Side-chain swaps in a minibinder for p-hydroxyphenylacetate 3-hydroxylase reductase

An arginine projects from a helix near the target's N terminus, offering both a positive charge to pair with and a long side chain to lie against. The target is the reductase component of bacterial p-hydroxyphenylacetate 3-hydroxylase, and its partner is a 66-residue minibinder. All structures and outcomes here are computed predictions, not measurements.

Target sequence: MSESSVVGAIELDAQRHFRSTLAMFATGVAVITAPREEGAPVGITVASFNSVSLDPPLILFSVDRRCHSLGDLCATPRYAVNVLAEAQQDISNRFARANSGKWDGIDAGSHDASHVLLPDALATFECEPYAQHDGGDHVIFIGRVVRHQSRQDGRPLIFFGGKYRALDASPAAA

Starting binder: MKPEMSDEMIKRLAKEFKEAQKSFGPVDPEDVEPNLGGKSGLMIIFEAKKFFNDESIKRLIKEIKK

This is the structural model for those sequences.
Amino acid sequence: MSESSVVGAIELDAQRHFRSTLAMFATGVAVITAPREEGAPVGITVASFNSVSLDPPLILFSVDRRCHSLGDLCATPRYAVNVLAEAQQDISNRFARANSGKWDGIDAGSHDASHVLLPDALATFECEPYAQHDGGDHVIFIGRVVRHQSRQDGRPLIFFGGKYRALDASPAAA
Amino acid sequence: MKPEMSDEMIKRLAKEFKEAQKSFGPVDPEDVEPNLGGKSGLMIIFEAKKFFNDESIKRLIKEIKK
């Protein structure tokens, strides 16, 4: 093994270790959706959704700069965050891929036809762009929430340790 | 010029990618999009591309598909 191959392996393992450490922070899973002028809507799975502010009502998420839909997200006047329920693991996997059939069989909705929403999401946040920031190999999006909804009967899709997880049985369901 | 990956490393990374496929389904390593905040084991493809040459990536993909 050459010296440059050894250095490459060390660098790769350091990056893998950092990724593994990041994965120890349990999150929900969300899909970012946005309309397009032509073709199917934007749909991107993220594990980076978080709250920012109550007044004004702001949320954030980040998207890798290598994502094919990044340009469309940066340019759109509106997007939505769709927080996924446990039963939507297949939806999460669908929008984590770069294939053209992402939207096949999905009945996307909209409250006023301005936002694209996924059915059966645990929660939705309809947003207007507020700010974008450089995040290294990601772009950080801050969205101003103009409408939100949630449902009380759902269980969240969880991401922890590099795997999808589910909550244990509800204490109220004993 | 990026170096070649050893055969040992190719087998190790392929095993890790296949382990990730148990959670994310039988994802083609050429169809991976770098989402989920980069926290999935599917990201091994992009990590390998950063440090190793294209021929090594082809060998890794072939090992994953075995």

That arginine is R19. At the start it forms a salt bridge with binder E47, while target R16, one turn away, pairs with binder E16. Binder F51 and F52 cover the same helix around target L12, and binder F24 and L36 meet target F159. Each candidate makes its swaps in the running best, initially this starting binder.

The first candidate swaps E to L at position 4 and K to Q at position 50, and predicted affinity is essentially unchanged. Position 4 hydrogen-bonds to target S5 through its backbone, which leucine can also do. Q50 adds a hydrogen bond to target Q15, but binder M9 and E47 lose some packing, perhaps offsetting it. The starting binder remains the running best.

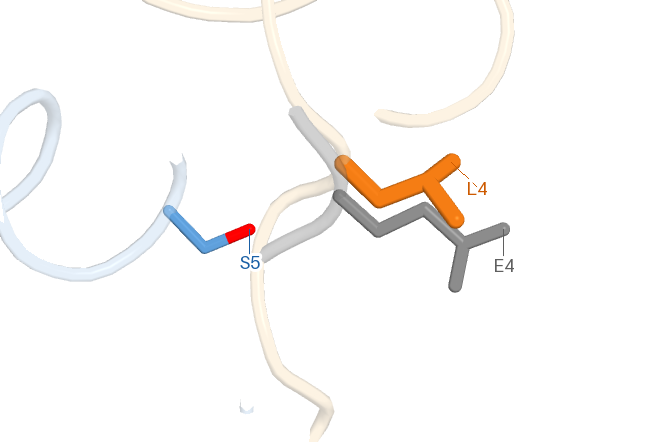
E to L at position 4 beside target S5, with the old side chain gray, the new one orange and target residues blue. These views use one predicted model apiece and draw its polar contacts as dashes; the description keeps to bonds found in a majority of the models.

With R to E at position 12, S to T at position 23 and F to Y at position 51, computed binding goes up. Binder R12 pairs with target D13 but sits near the positive target R16; E12 instead forms a salt bridge with R16. T23 trades a backbone hydrogen bond to target Q89 for packing against target Y164, and Y51 keeps the ring's contacts with target G8, E11 and L12. Relieving charge repulsion is a plausible cause, though the swaps are not tested separately. All three enter the running best.

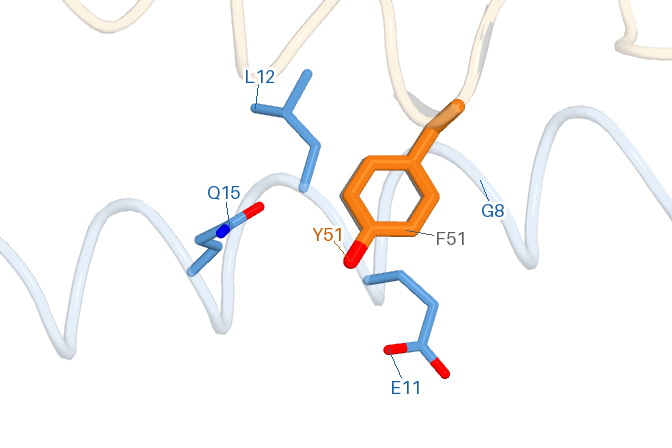
F to Y at position 51, with target G8, E11, L12 and Q15.

Swapping D to Q at position 31 and E to Y at position 33 leaves computed binding about level. Q31 loses a backbone hydrogen bond to target A98. Y33 gives up hydrogen bonds to target H68 and a salt bridge with target K102, but lies against target H68, A96, R97 and A98. Ring packing may compensate for the missing polar contacts. Neither swap is kept.

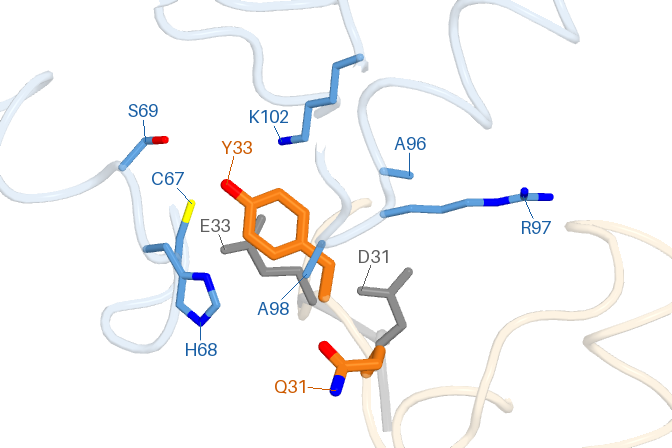
E to Y at position 33 and D to Q at position 31, near target H68, R97, A98 and K102.

The next candidate carries E to L at position 16 and E to R at position 47, and predicted affinity decreases sharply. In the running best, both glutamates pair with target R19, and E16 also pairs with target R16. The variant cannot be placed reliably, but removing two acids and adding a positive charge beside these arginines probably spoils the charge match. It is discarded.

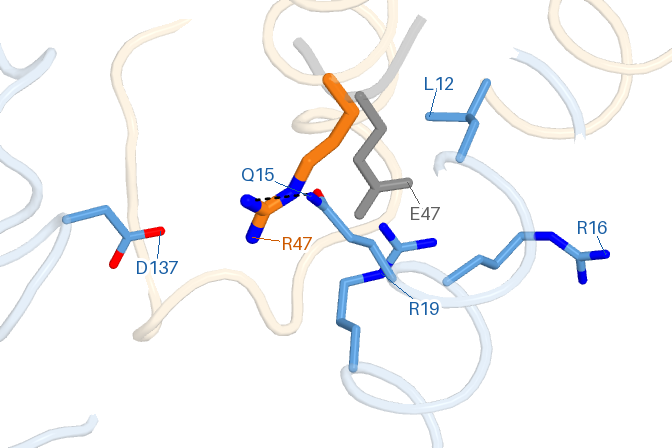
E to R at position 47, with target Q15, R16 and R19.

For P to G at position 3, V to I at position 27 and G to E at position 38, the predicted effect is positive. G3 makes less contact with target S4 and S5 than proline does, I27 rests on target R97 as valine does, and E38 only grazes target R19, L22 and H138. Binder E33 gains a backbone hydrogen bond to target A96. These small shifts do not clearly explain the gain, but this becomes the running best.

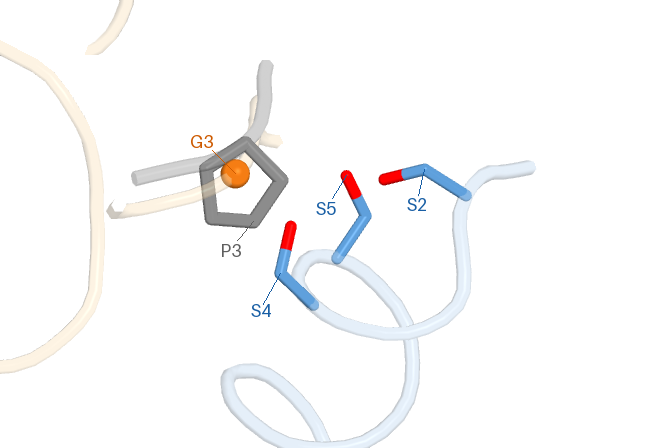
P to G at position 3, beside target S2, S4 and S5.

A candidate with F to E at position 24, F to W at position 46 and A to W at position 48 is predicted to bind far more weakly. Beforehand, F24 nestles against target F159 and Y164, F46 lies along target R66, and A48 skims target L12. The new arrangement is uncertain; a charge on the aromatic patch or crowding by the tryptophans could be responsible. The running best stands.

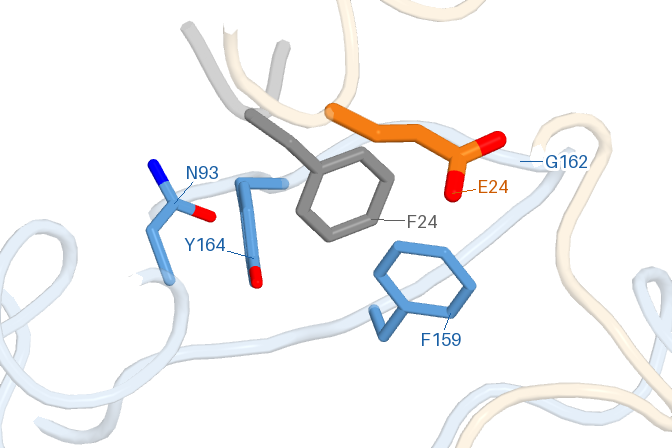
F to E at position 24, with target N93, F159 and Y164.

After G to W at position 25 and K to T at position 50, computed binding goes down. The tryptophan finds little surface, just brushing target N93, while T50 hydrogen-bonds to target R66. Binder F24 loses its backbone hydrogen bond to target R97, suggesting that the adjoining loop benefits from glycine's flexibility. Both swaps are dropped.

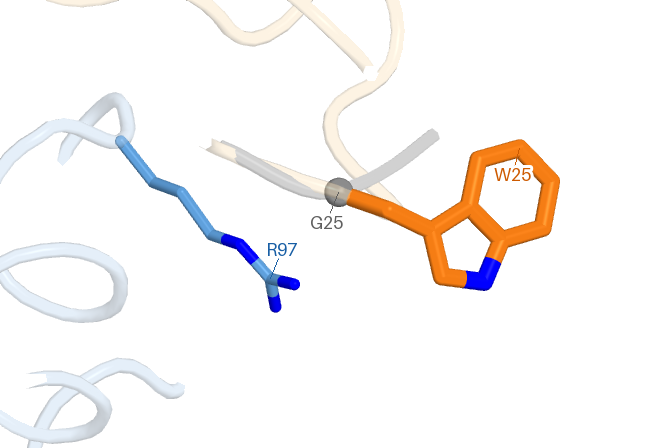
G to W at position 25, near target R97.

Combining T to N at position 23, P to K at position 34 and E to T at position 47 has a strongly negative predicted effect. No dependable placement emerges, so the old contacts are the only guide: T23 meets target Y164, and P34 fits against target D64, R66 and C67. Lysine might repel target R66, and threonine cannot replace E47's salt bridge with target R19. None is retained.

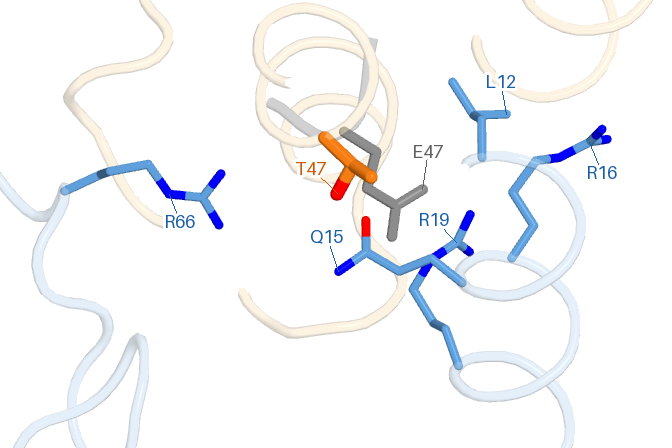
E to T at position 47, overlaid on the earlier design's pose, with target Q15, R16 and R19.

With V to E at position 32 and S to N at position 40, predicted affinity decreases. Neither position has much contact before or after. However, binder I27, D31 and E33 lose contacts with target R97, A98 and A96, respectively, so the cost may come from disturbing the binder's loop. The running best is unchanged.

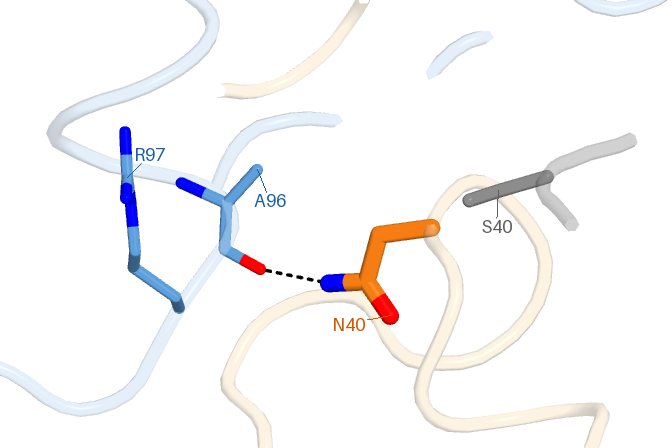
S to N at position 40, near target A96 and R97.

Next come E to Y at position 16 and G to A at position 41, and computed binding goes down. Tyrosine leans on target R16 and hydrogen-bonds to target R19, whereas glutamate forms salt bridges with both. Position 41 stays at the fringe of target R19. A neutral side chain seems a poor substitute for the acid, although the alanine may contribute. The pair is set aside.

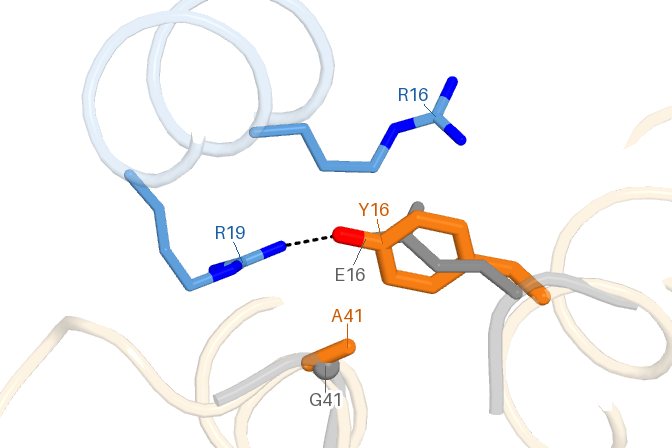
E to Y at position 16 and G to A at position 41, with target R16 and R19.

The candidate bearing P to L at position 34, Y to R at position 51 and F to N at position 52 is predicted to bind much more weakly. Its position on the target is unresolved. The old rings cover target G8, A9 and L12, a nonpolar surface that probably suits arginine and asparagine poorly. Losing proline may also loosen the loop facing target R66. These swaps go no further.

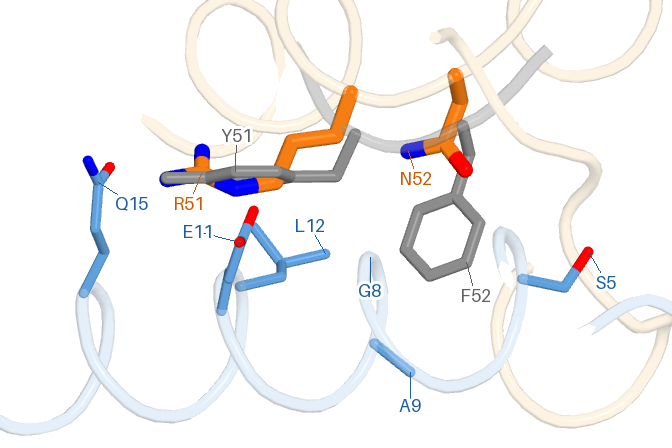
Y to R at position 51 and F to N at position 52, with target G8, A9, E11 and L12.

For K to A at position 39 and F to V at position 52, the predicted effect is large and negative. Lysine stretches across target L22, A23 and F159 and hydrogen-bonds to the backbone of target F25; alanine reaches only A23. V52 loses the ring's hold on target G8, A9 and L12. Both replacements appear too short, and neither is kept.

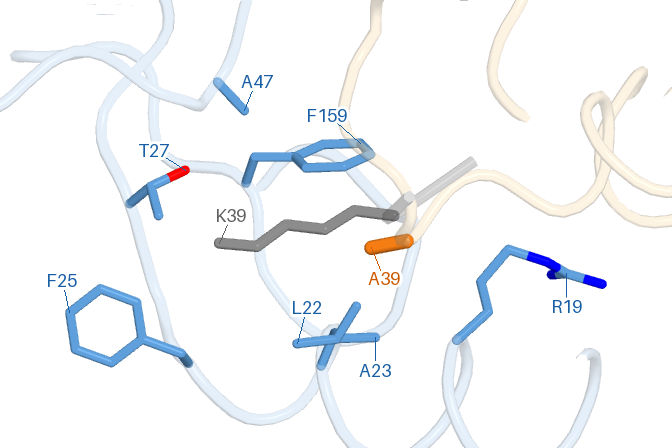
K to A at position 39, with target L22, A23, F25 and F159.

Swapping M to L at position 9 and I to V at position 45 increases predicted affinity. L9 touches target A9 more lightly than methionine does, and position 45 has no consistent target contact either way. Binder E47 gains packing against target R19, so the helices may settle differently, but the swapped residues' own contacts offer no explanation. Both join the running best.

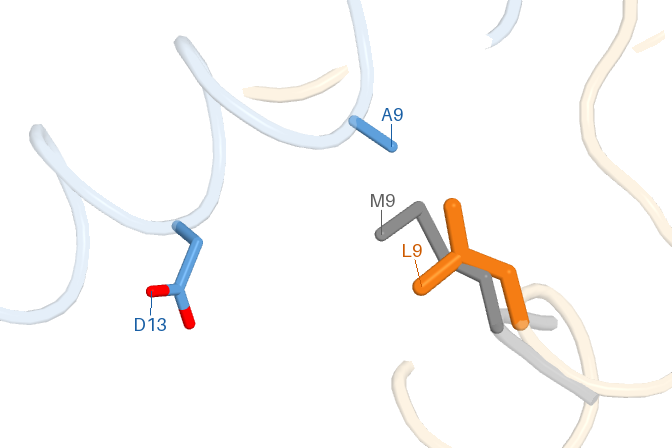
M to L at position 9, beside target A9 and D13.

With I to A at position 44 and A to P at position 48, computed binding goes down steeply. Alanine loses isoleucine's packing against target R16. Position 48 still only skims target L12, but proline lacks a backbone amide hydrogen and may distort the binder's third helix. The running best holds.

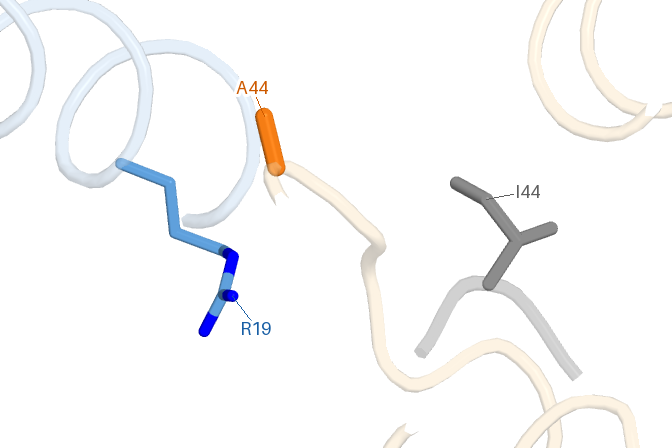
I to A at position 44 near target R19, with the old binder overlaid on the new pose.

Given I to E at position 44 and E to H at position 47, the binder is predicted to bind far more weakly. E44 forms a salt bridge with target R19 in place of packing against target R16. H47 contacts target Q15 and R19 without a salt bridge, and binder E16 also loses its bridge to R19. Relocating the acid apparently cannot reproduce the original network, and the swaps are dropped.

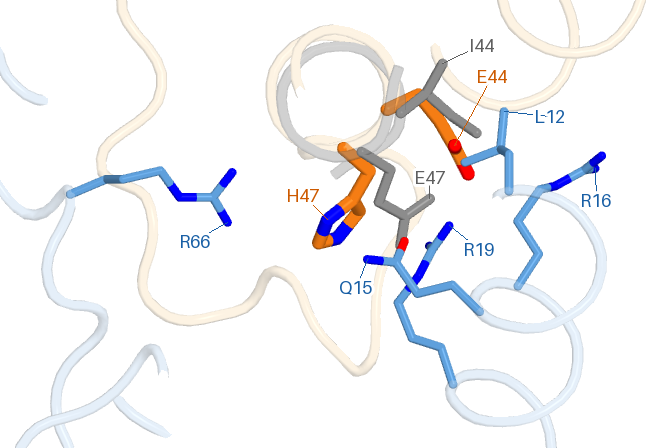
E to H at position 47 and I to E at position 44, with target Q15, R16 and R19.

For T to S at position 23, F to A at position 46 and K to N at position 50, predicted affinity decreases. S23 exchanges packing against target Y164 for a backbone hydrogen bond to target Q89. A46 loses both packing and a backbone hydrogen bond with target R66, and N50 no longer rests on target Q15. The smaller side chains probably cover too little surface, and none is adopted.

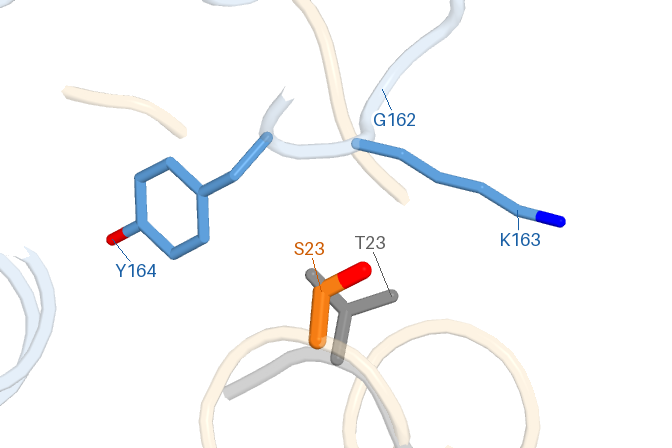
T to S at position 23, with target G162, K163 and Y164.

The overall best carries G3, L9, E12, T23, I27, E38, V45 and Y51. It is predicted to bind much more tightly than the start, with a confidently modelled interface.

Final binder: MKGEMSDELIKELAKEFKEAQKTFGPIDPEDVEPNLGEKSGLMIVFEAKKYFNDESIKRLIKEIKK

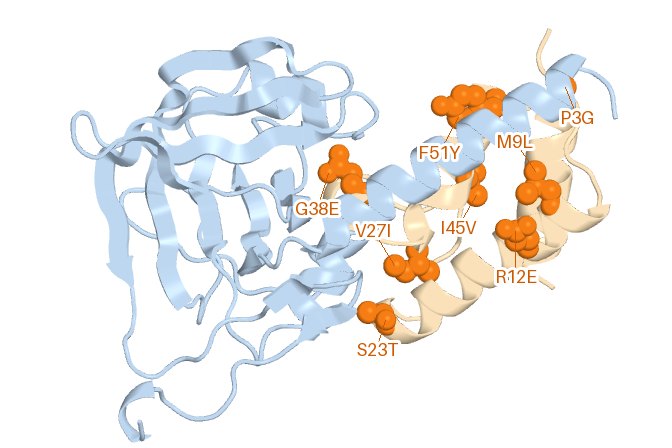
The final complex, with the target pale blue, the binder pale orange and side chains that differ from the start as orange spheres.

Because the swaps come in groups, each position's role is an inference. The predictions favor acids at binder positions 12, 16 and 47, facing target R16 and R19, with hydrophobic I44 alongside. They favor aromatic rings at binder positions 51 and 52 over target G8 and L12, at 24 against target F159 and Y164, and at 46 along target R66. They also favor a long side chain at binder position 39, and keeping G25 and P34 in the binder's loop. The changes to avoid are removing the acids that face the arginines, shortening the packing side chains or making them charged, and placing proline within the binder's third helix.